# Reading a nanobody interface on nitrogen regulatory protein P-II

A tryptophan on a surface loop was the most distinctive residue of this site, offering both a broad aromatic face and a hydrogen bond donor. It belonged to the target, nitrogen regulatory protein P-II from Fusobacteriaceae. Nearby lay a loop carrying an aspartate and two tyrosines, and a helix beginning with serines and acidic residues. The binder was a nanobody.

Target sequence: MEEYKLLRIICDSSLEDELVGILAGEGIEEYTIFPSLKGSWEKTKKHLDNHVWPGTDSIIFTVLEKNRCEKIIEKFKMKKESMDYYITFKILVTSVDLYLK

Starting nanobody: QVQLVESGGGLVQAGGSLRLSCAVSGRTSGILRTGWFRQAPGKEREFVAGIYASSGSTYVADSAKGRFTISRDNAKNSVYLQMDSLKPEDTALYYCAAEVRVRRDSSGRYVAETYWGQGTQVTVSS

Structure prediction before any mutation:
């Protein structure tokens, strides 16, 4: 039996298309996006004049076989490490007990 | 630095349409998002619409949903606000704005600041 992982990416909506592109580059075409959400995940924006601009978060939600999940997580880690400004980008992975495809 | 020059304002009858343009120049690679704000007499400046630089994703204030559309032309370094079904309460000075990386803090990450154009007047008569 295949072991499955639920991958959730909580990100500033500005990152949504780029992160979907990373999924596509690994042949992952099945996911759900919850767009334009309120969120409070990055509190270090105090030295940015961010009260001027409204912003939203997005959640990219998918279920992947364990080995594919591990591979995509390395790609997302590399992307996260390359980011040079304050922005919401959280990566959460949980086990899936049962996946009825 | 980033420079922003608005154009396209004017006088229009209620129910009419206008298209505002913002020419963006300077260090555009540092831009995180560009957008439109407006300020009516006696009121605080308010957000109207924005577009993220990296993704091109757009978002619009509730007061403008269904009536205003923001877009961009990367070849011309320009951002546009299409305003349809205009109402007298849309009368305001419309500003183009950009959120731009300006300096690194002690952690090595960029902080951002907002740059503003000089504004273009939109007047909607009843």
């Amino acid at each position: 039996m295949e072991e499955y992982k639920l991958l959730r990416i909580i990100c500033d909506s500005s990152l949504e298309d780029e992160l979907v592109g990373i999924l596509a580059g690994e042949g992952i075409e099945e996911y759900t996006i919850f767009p334009s959400l309120k969120g409070s995940w990055e509190k270090t924006k105090k030295h940015l004049d961010n009260h001027v601009w409204p912003g939203t978060d997005s959640i990219i939600f998918t279920v992947l076989e364990k080995n594919r999940c591990e591979k995509i997580i390395e790609k997302f880690k590399m992307k996260k490490e390359s980011m040079d400004y304050y922005i919401t980008f959280k990566i959460l992975v949980t086990s899936v007990d049962l996946y009825l495809k | 630095q980033v420079q922003l020059v608005e154009s396209g304002g004017g006088l229009v009858q209620a129910g009419g349409s206008l298209r505002l343009s913002c020419a963006v120049s300077g260090r555009t690679s540092g831009i995180l998002r560009t957008g439109w704000f407006r300020q009516a007499p006696g009121k605080e400046r308010e957000f109207v619409a924005g577009i993220y630089a990296s993704s091109g994703s757009t978002y619009v204030a509730d007061s403008a949903k269904g009536r205003f559309t923001i877009s961009r032309d990367n070849a011309k370094n320009s951002v546009y606000l299409q305003m349809d079904s205009l109402k007298p309460e849309d009368t305001a000075l419309y500003y183009c704005a950009a959120e731009v990386r300006v300096r690194r803090d002690s952690s090595g990450r960029y902080v951002a600041e907002t740059y503003w154009g000089q504004g273009t007047q939109v007047t909607v008569s009843s």

Nothing was measured in a laboratory: all structures and outcomes were computed. Residues were numbered sequentially along each chain, without an antibody numbering scheme. Each step made one or more changes to the reference, meaning the best binder so far, and was compared with it.

In the starting model, target Trp53 was surrounded by binder Arg33 from CDR1, Phe37 and Phe47 from the framework, and Ala97, Glu99 and Thr114 from CDR3. The middle of CDR3 met target Asp84, Tyr85 and Tyr86, while CDR2 rested against target Ser14.

## CDR2 at the helix and CDR3 at the tyrosine loop

In step 1, the p.Ser57Asn variant was predicted to bind less well than the reference. The CDR2 serine had only grazed target Asp17, and with the larger amide the binder could not be placed reliably. So faint a contact did not explain the decline, and the starting design was kept.

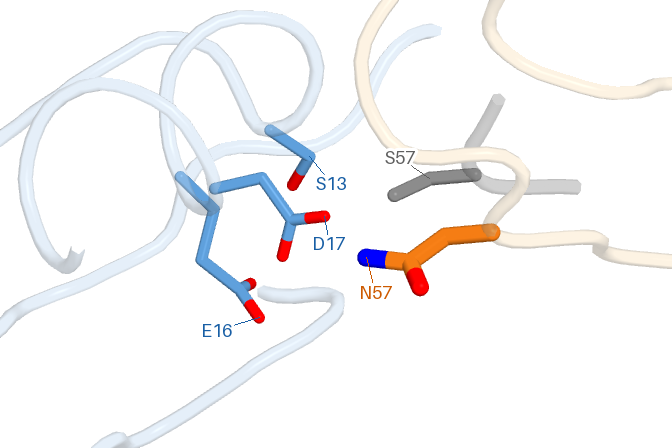
The p.Ser57Asn change, with the old side chain in gray, the new one in orange, and target Ser13, Glu16 and Asp17 in blue. The close-ups each come from a single predicted structure, whose polar contacts are dashed; the text goes by what most predictions agree on, which may be fewer bonds.

Step 2 combined p.Tyr52Val, p.Ala53Gly and p.Arg109Lys, which together were expected to improve binding. In CDR2, binder Tyr52 had rested on target Ser14, which the smaller valine only brushed, and binder position 53 made no lasting contact in either form. In CDR3, Lys109 lost the arginine's hydrogen bond to the backbone of target Tyr85 but lay against target Asp84 and Tyr86.

The binder shifted, its Arg33 gaining a salt bridge with target Asp12 and its Tyr59 reaching target Ser13, while its Phe47 left the tryptophan loop. A less bulky CDR2 may have allowed this, although no single change could be credited. All three were carried forward.

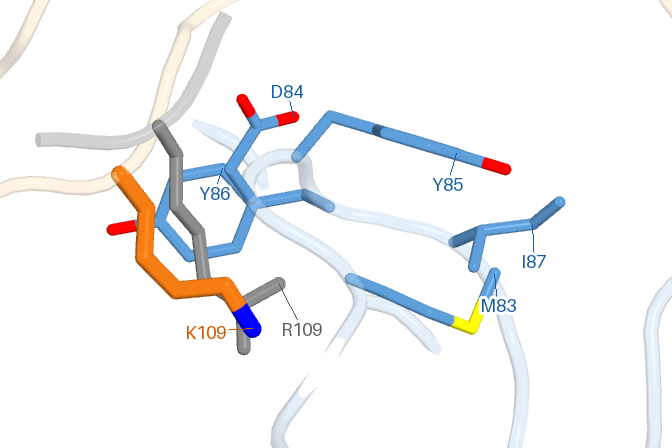
The p.Arg109Lys change beside target residues Met83 to Ile87.

For step 3, p.Arg101Thr, predicted affinity declined from the reference. Binder Arg101 in CDR3 had formed a salt bridge with target Asp84, whereas the short, neutral threonine found no stable partner. The pose moved, and binder Tyr59 left target Ser13 and Ser14. Loss of the charge pair was the likeliest cause, and arginine stayed.

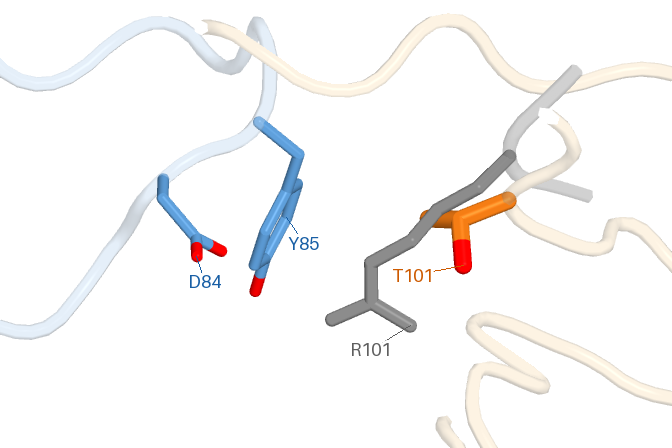
The p.Arg101Thr change with target Asp84 and Tyr85.

## Around the tryptophan and the start of the helix

In step 4, the variant with p.Gly35His, p.Thr58Ile and p.Ser107Ala underperformed the reference in modelled binding. Binder Gly35 had lightly touched target Trp53, but histidine held no contact, and binder position 58 skimmed target Asp17 either way. Alanine lacked the hydroxyl of binder Ser107, and the hydrogen bond to target Tyr86 disappeared. In the shifted pose, binder Arg33 and Glu99 also came off target Trp53. Either loss could have mattered, and the set was dropped.

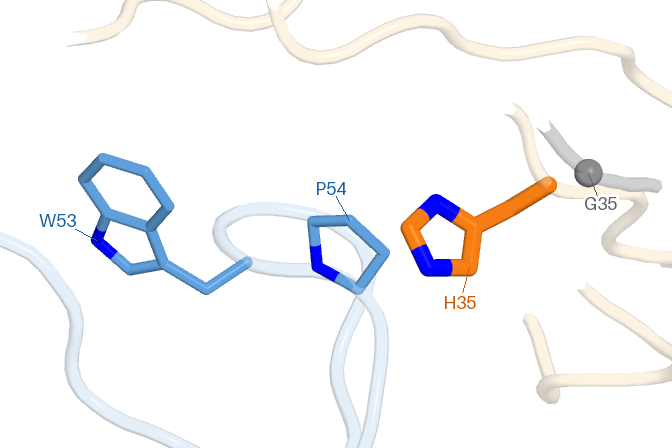
The p.Gly35His change with target Trp53 and Pro54.

Step 5 brought p.Leu32Tyr, p.Ala98Tyr and p.Arg103Ser, which were expected to weaken binding greatly. Binder Leu32 had leaned on target Tyr85, binder Ala98 had just reached target Trp53, and binder Arg103 had no regular partner. The variant gave no trustworthy pose. Two added aromatic rings may have crowded the interface or the nanobody's own loops, but their effects were not separated.

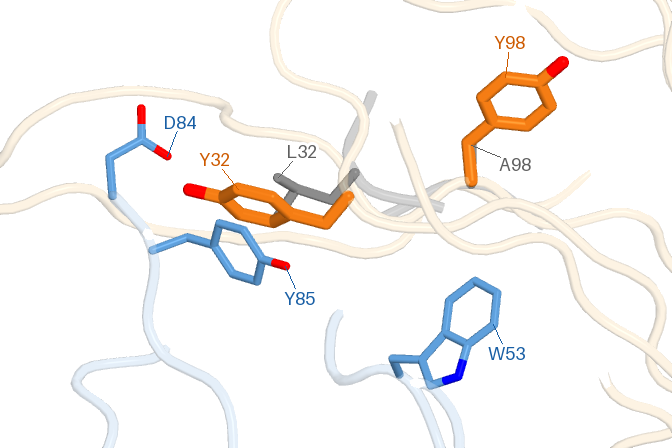
The p.Leu32Tyr and p.Ala98Tyr changes laid onto the earlier pose, with target Trp53, Asp84 and Tyr85.

With p.Ser55Arg in step 6, computed affinity fell far below the reference. The CDR2 serine had made no persistent contact, and the arginine lay against target Glu18 without forming a salt bridge. Meanwhile, binder Arg33 lost its salt bridge to target Asp12, and binder Tyr59 left target Ser13. The new peripheral contact apparently cost more valuable ones, so the reference stood.

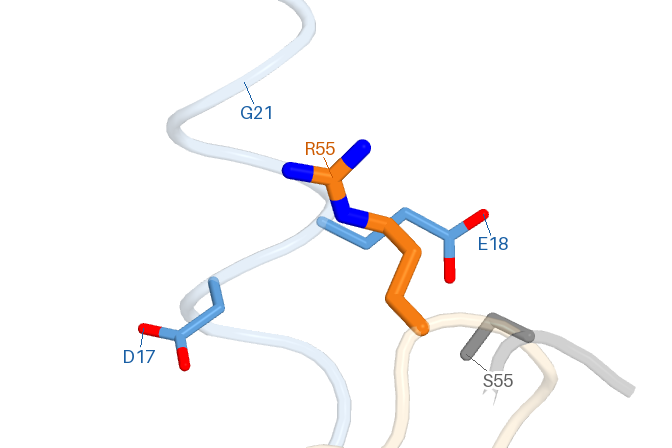
The p.Ser55Arg change with target Asp17, Glu18 and Gly21.

In step 7, the p.Arg33Lys variant's predicted binding roughly matched the reference. Lysine reproduced what arginine had done from CDR1: a salt bridge to target Asp12, a hydrogen bond to target Ser14 and contact with target Trp53. Both residues offered a long aliphatic stem with a positive tip, which seemed sufficient here. The reference kept arginine.

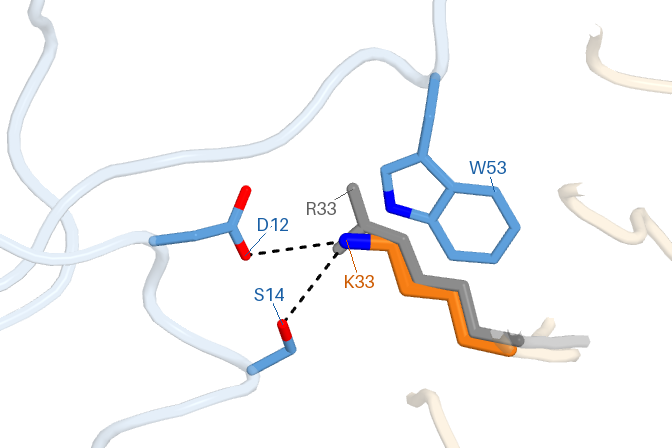
The p.Arg33Lys change with target Asp12, Ser14 and Trp53.

## Charged contacts across the site

Step 8 joined p.Tyr59Asn, p.Asp105Gly and p.Lys109Arg, and was expected to weaken binding severely. Binder Tyr59 had covered target Ser13 and Ser14, binder Asp105 had hydrogen bonded to target Tyr86, and binder Lys109 had lain along target Asp84 and Tyr86. No dependable pose emerged. Arginine at 109 had been compatible with a pose in the starting design, so suspicion fell more on the two smaller replacements, without proof.

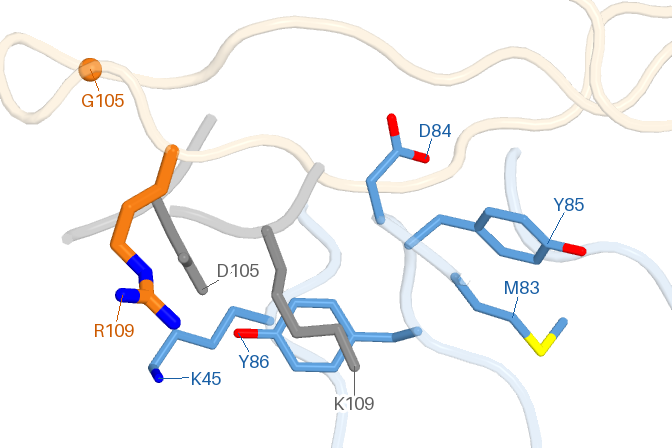
The p.Lys109Arg and p.Asp105Gly changes laid onto the earlier pose, with target Lys45 and Met83 to Tyr86.

For p.Arg33Ile with p.Val52Glu in step 9, predicted affinity dropped steeply. The binder's placement became uncertain, leaving only the old contacts as a guide. Isoleucine could supply neither the salt bridge to target Asp12 nor a side-chain hydrogen bond to target Ser14. Glutamate replaced a valine that had grazed the same serine, putting negative charge near an acidic helix. Both changes plausibly worsened the charge match.

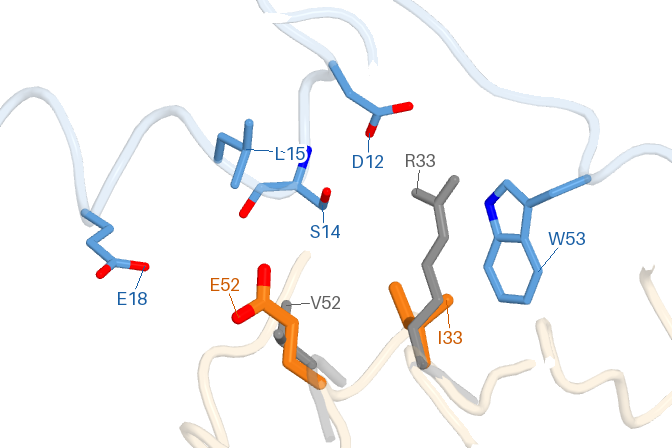
The p.Arg33Ile and p.Val52Glu changes laid onto the earlier pose, with target Asp12, Ser14, Leu15, Glu18 and Trp53.

In step 10, the variant carrying p.Gly35Asp, p.Arg101Phe and p.Tyr110Arg fell far short of the reference in modelled binding. It too lacked a reliable pose. Aspartate brought a charge to the position beside target Trp53, and phenylalanine could not form a salt bridge with target Asp84. Binder Tyr110 had also rested on that aspartate and shared a backbone hydrogen bond with it. Any of the three changes could have contributed, and none was kept.

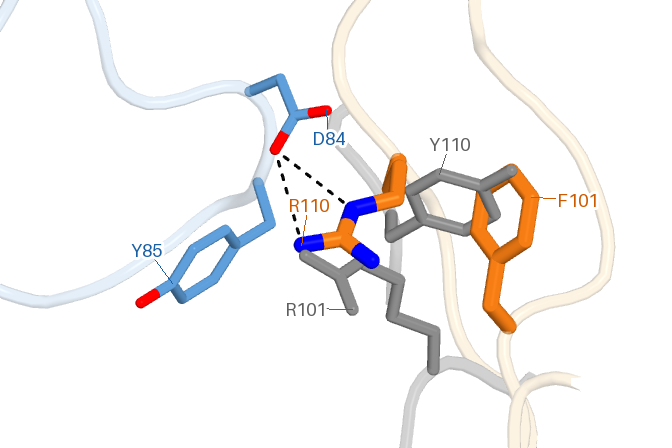
The p.Tyr110Arg and p.Arg101Phe changes with target Asp84 and Tyr85.

## The lining of the tryptophan pocket

Step 11, p.Gly35Ser alone, was expected to weaken binding. Serine did not keep the glycine's light touch on target Trp53, and binder Thr114 lost hydrogen bonds to the backbone of target His51 and Trp53. Even a small side chain at this CDR1 position seemed to disturb the seating of the tryptophan loop, so glycine stayed.

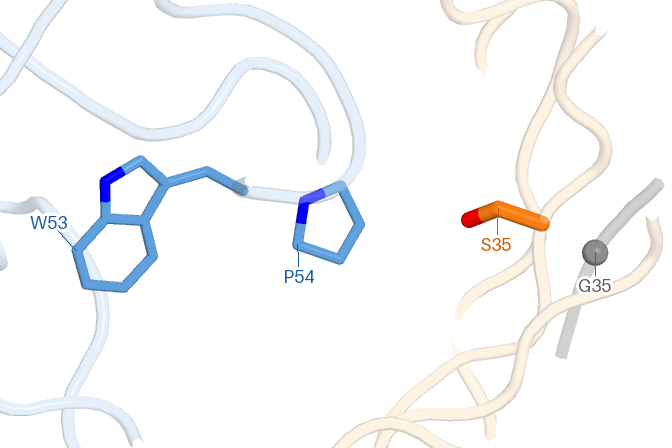
The p.Gly35Ser change with target Trp53 and Pro54.

For step 12, p.Glu99Val, computed affinity was lower than that of the reference. Valine in CDR3 still lay against target Trp53, as glutamate had. However, the binder moved, its Thr114 losing hydrogen bonds to target His51 and its Tyr59 leaving target Ser13. The more hydrophobic residue was discarded, its cost perhaps lying in these indirect losses.

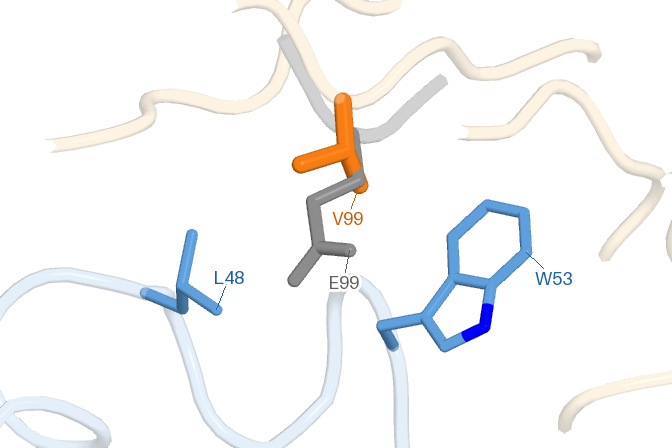
The p.Glu99Val change with target Leu48 and Trp53.

## The CDR2 and CDR3 rims

In step 13, the variant with p.Ser57Asn and p.Ala112Pro outperformed the reference in predicted binding. Neither old residue had held a contact, and the new ones only brushed the target, asparagine at Glu16 and proline at Tyr86. The larger differences lay elsewhere. Binder Tyr110 gained a backbone hydrogen bond with target Tyr86, binder Val111 settled against that residue, and binder Ala97 met target Trp53.

Proline's restricted backbone may have held CDR3 in a suitable shape. Asparagine alone had fared worse in step 1, but on a different reference, so the credit could not be assigned. Both changes were carried forward.

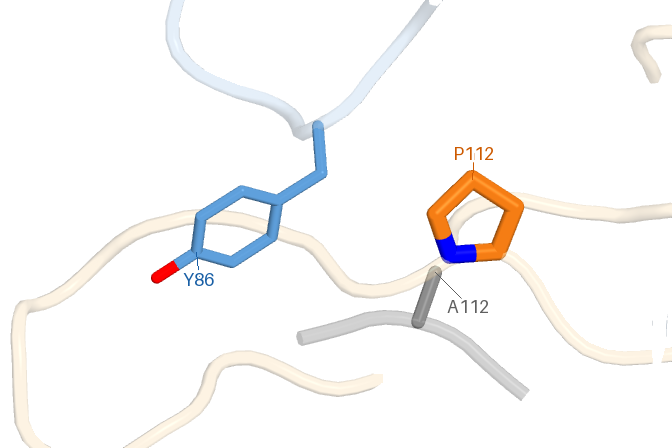
The p.Ala112Pro change beside target Tyr86.

Step 14 repeated p.Ser55Arg, which on this reference was expected to improve binding. Serine had only skimmed target Asp17, whereas arginine lay against it and hydrogen bonded to it through the binder backbone. Neighbouring binder Ser54 added backbone and side-chain hydrogen bonds to the same aspartate.

The gain seemed to come from CDR2 closing around this carboxylate, since the arginine formed no salt bridge. The change was kept. It had been very costly in step 6, and only the two changes of step 13 separated those backgrounds.

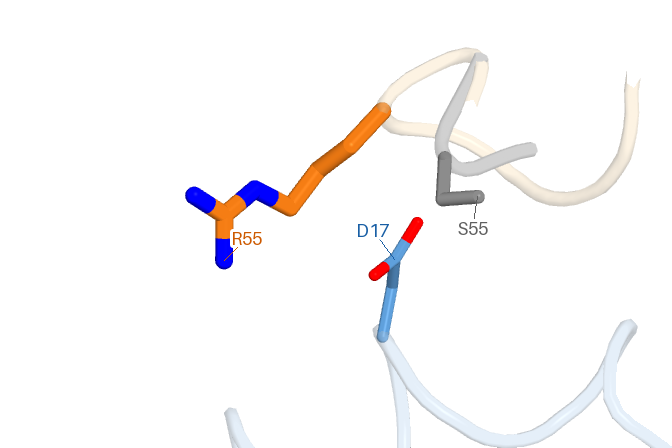
The p.Ser55Arg change beside target Asp17.

With p.Glu113Lys in step 15, predicted affinity declined. The CDR3 glutamate had no steady partner, and lysine scarcely reached target Asp49. Binder Val111 and Pro112 gained contacts with target Leu48 and Lys45, respectively, but binder Glu99 now sat near target Asp49. Repulsion between those acids may have outweighed the added packing, and the change was dropped.

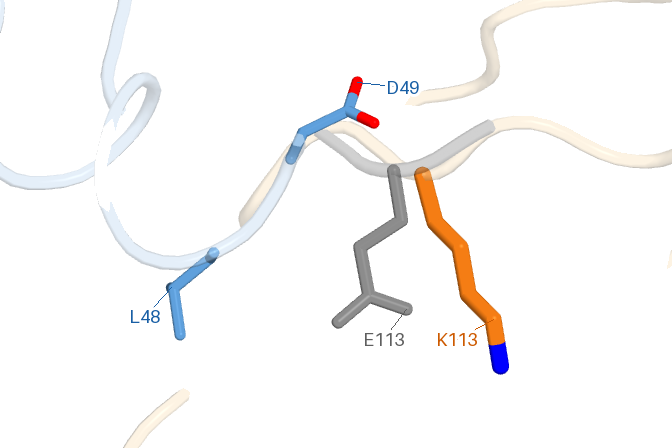
The p.Glu113Lys change with target Leu48 and Asp49.

In step 16, the variant with p.Asn57Tyr, p.Asp105Asn and p.Tyr110Met trailed the reference in modelled binding. Binder Tyr57 gained a hydrogen bond to target Glu16 and touched target Pro35, but binder Asn105 lost the aspartate's hold on target Tyr86. The backbone bonds of binder position 110 moved from target Asp84 and Tyr86 to target Ser82 and Asp84, with methionine resting on target Met83. In this shifted pose, even a salt bridge from binder Arg55 to target Glu16 apparently failed to offset the altered CDR3 pairing.

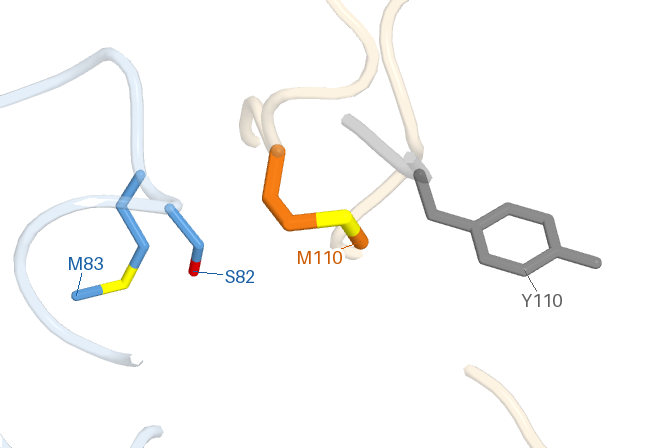
The p.Tyr110Met change with target Ser82 and Met83, the old binder laid onto the new pose.

Step 17 combined p.Gly35Leu, p.Ser54Arg and p.Asp105Gly, which were expected to weaken binding sharply. Leucine reached target Trp53, but binder Ala97 and Glu99 lost contact with it. Binder Arg54 merely grazed target Glu18, and the hydrogen bonds from binder positions 54 and 55 to target Asp17 vanished. Glycine at binder position 105 no longer held target Tyr86. Three patches were disturbed at once, so the blame could not be divided.

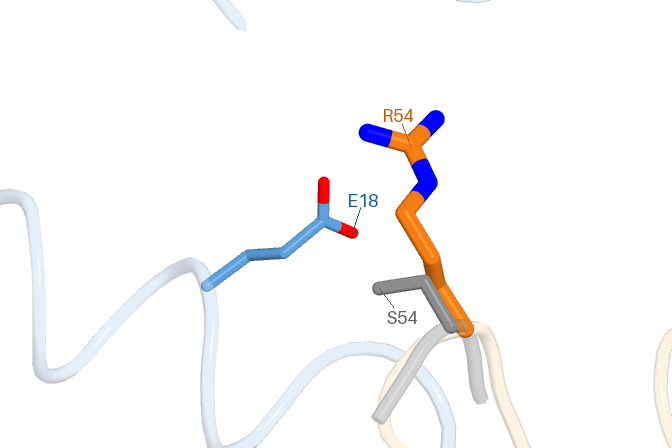
The p.Ser54Arg change with target Glu18, the old binder laid onto the new pose.

## The interface as a whole

The best design was the reference from step 14, carrying p.Tyr52Val, p.Ala53Gly, p.Ser55Arg, p.Ser57Asn, p.Arg109Lys and p.Ala112Pro. It was predicted to bind far better than the starting nanobody, with moderate confidence in the modelled interface.

Final nanobody: QVQLVESGGGLVQAGGSLRLSCAVSGRTSGILRTGWFRQAPGKEREFVAGIVGSRGNTYVADSAKGRFTISRDNAKNSVYLQMDSLKPEDTALYYCAAEVRVRRDSSGKYVPETYWGQGTQVTVSS

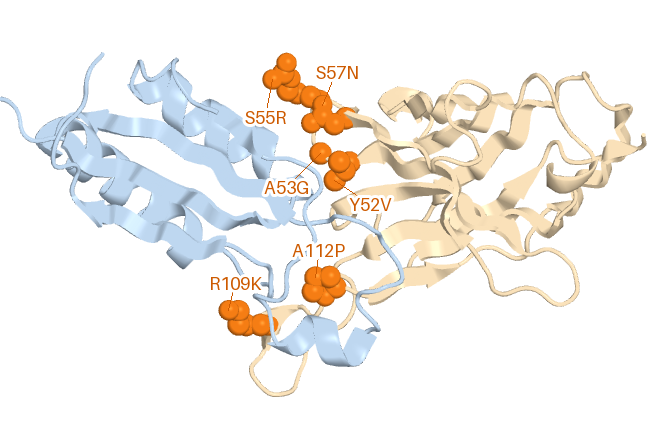
The whole final complex, with the target in pale blue, the binder in pale orange and side chains that differ from the start as orange spheres.

The predictions favored a binder that engaged three patches together. Around target Val52, Trp53 and Pro54, binder Phe37, Phe47, Ala97, Glu99, Thr114 and Trp116 formed the cradle. Glutamate was preferred to valine at binder position 99. Every variant replacing binder Gly35 fared worse, although only serine was tested alone.

At the target's tyrosine loop, the predictions favored binder Arg101 opposite target Asp84, hydrogen bonds from binder Asp105 and Ser107 to target Tyr86, and backbone pairing through binder Tyr110, with Pro112 close by. Of these, only the arginine was tested in isolation.

At the target's acidic helix, they favored a long positive residue, arginine or lysine, at binder position 33 for the adjacent target Asp12. They also favored a CDR2 with small residues at 52 and 53 and hydrogen bonds from 54 and 55 to target Asp17, though Arg55 helped only once Asn57 and Pro112 were present. The predictions argued against filling the space beside the tryptophan, breaking either salt bridge, bringing more negative charge toward the target's acids, and trading established hydrogen bonds for new contacts at the rim.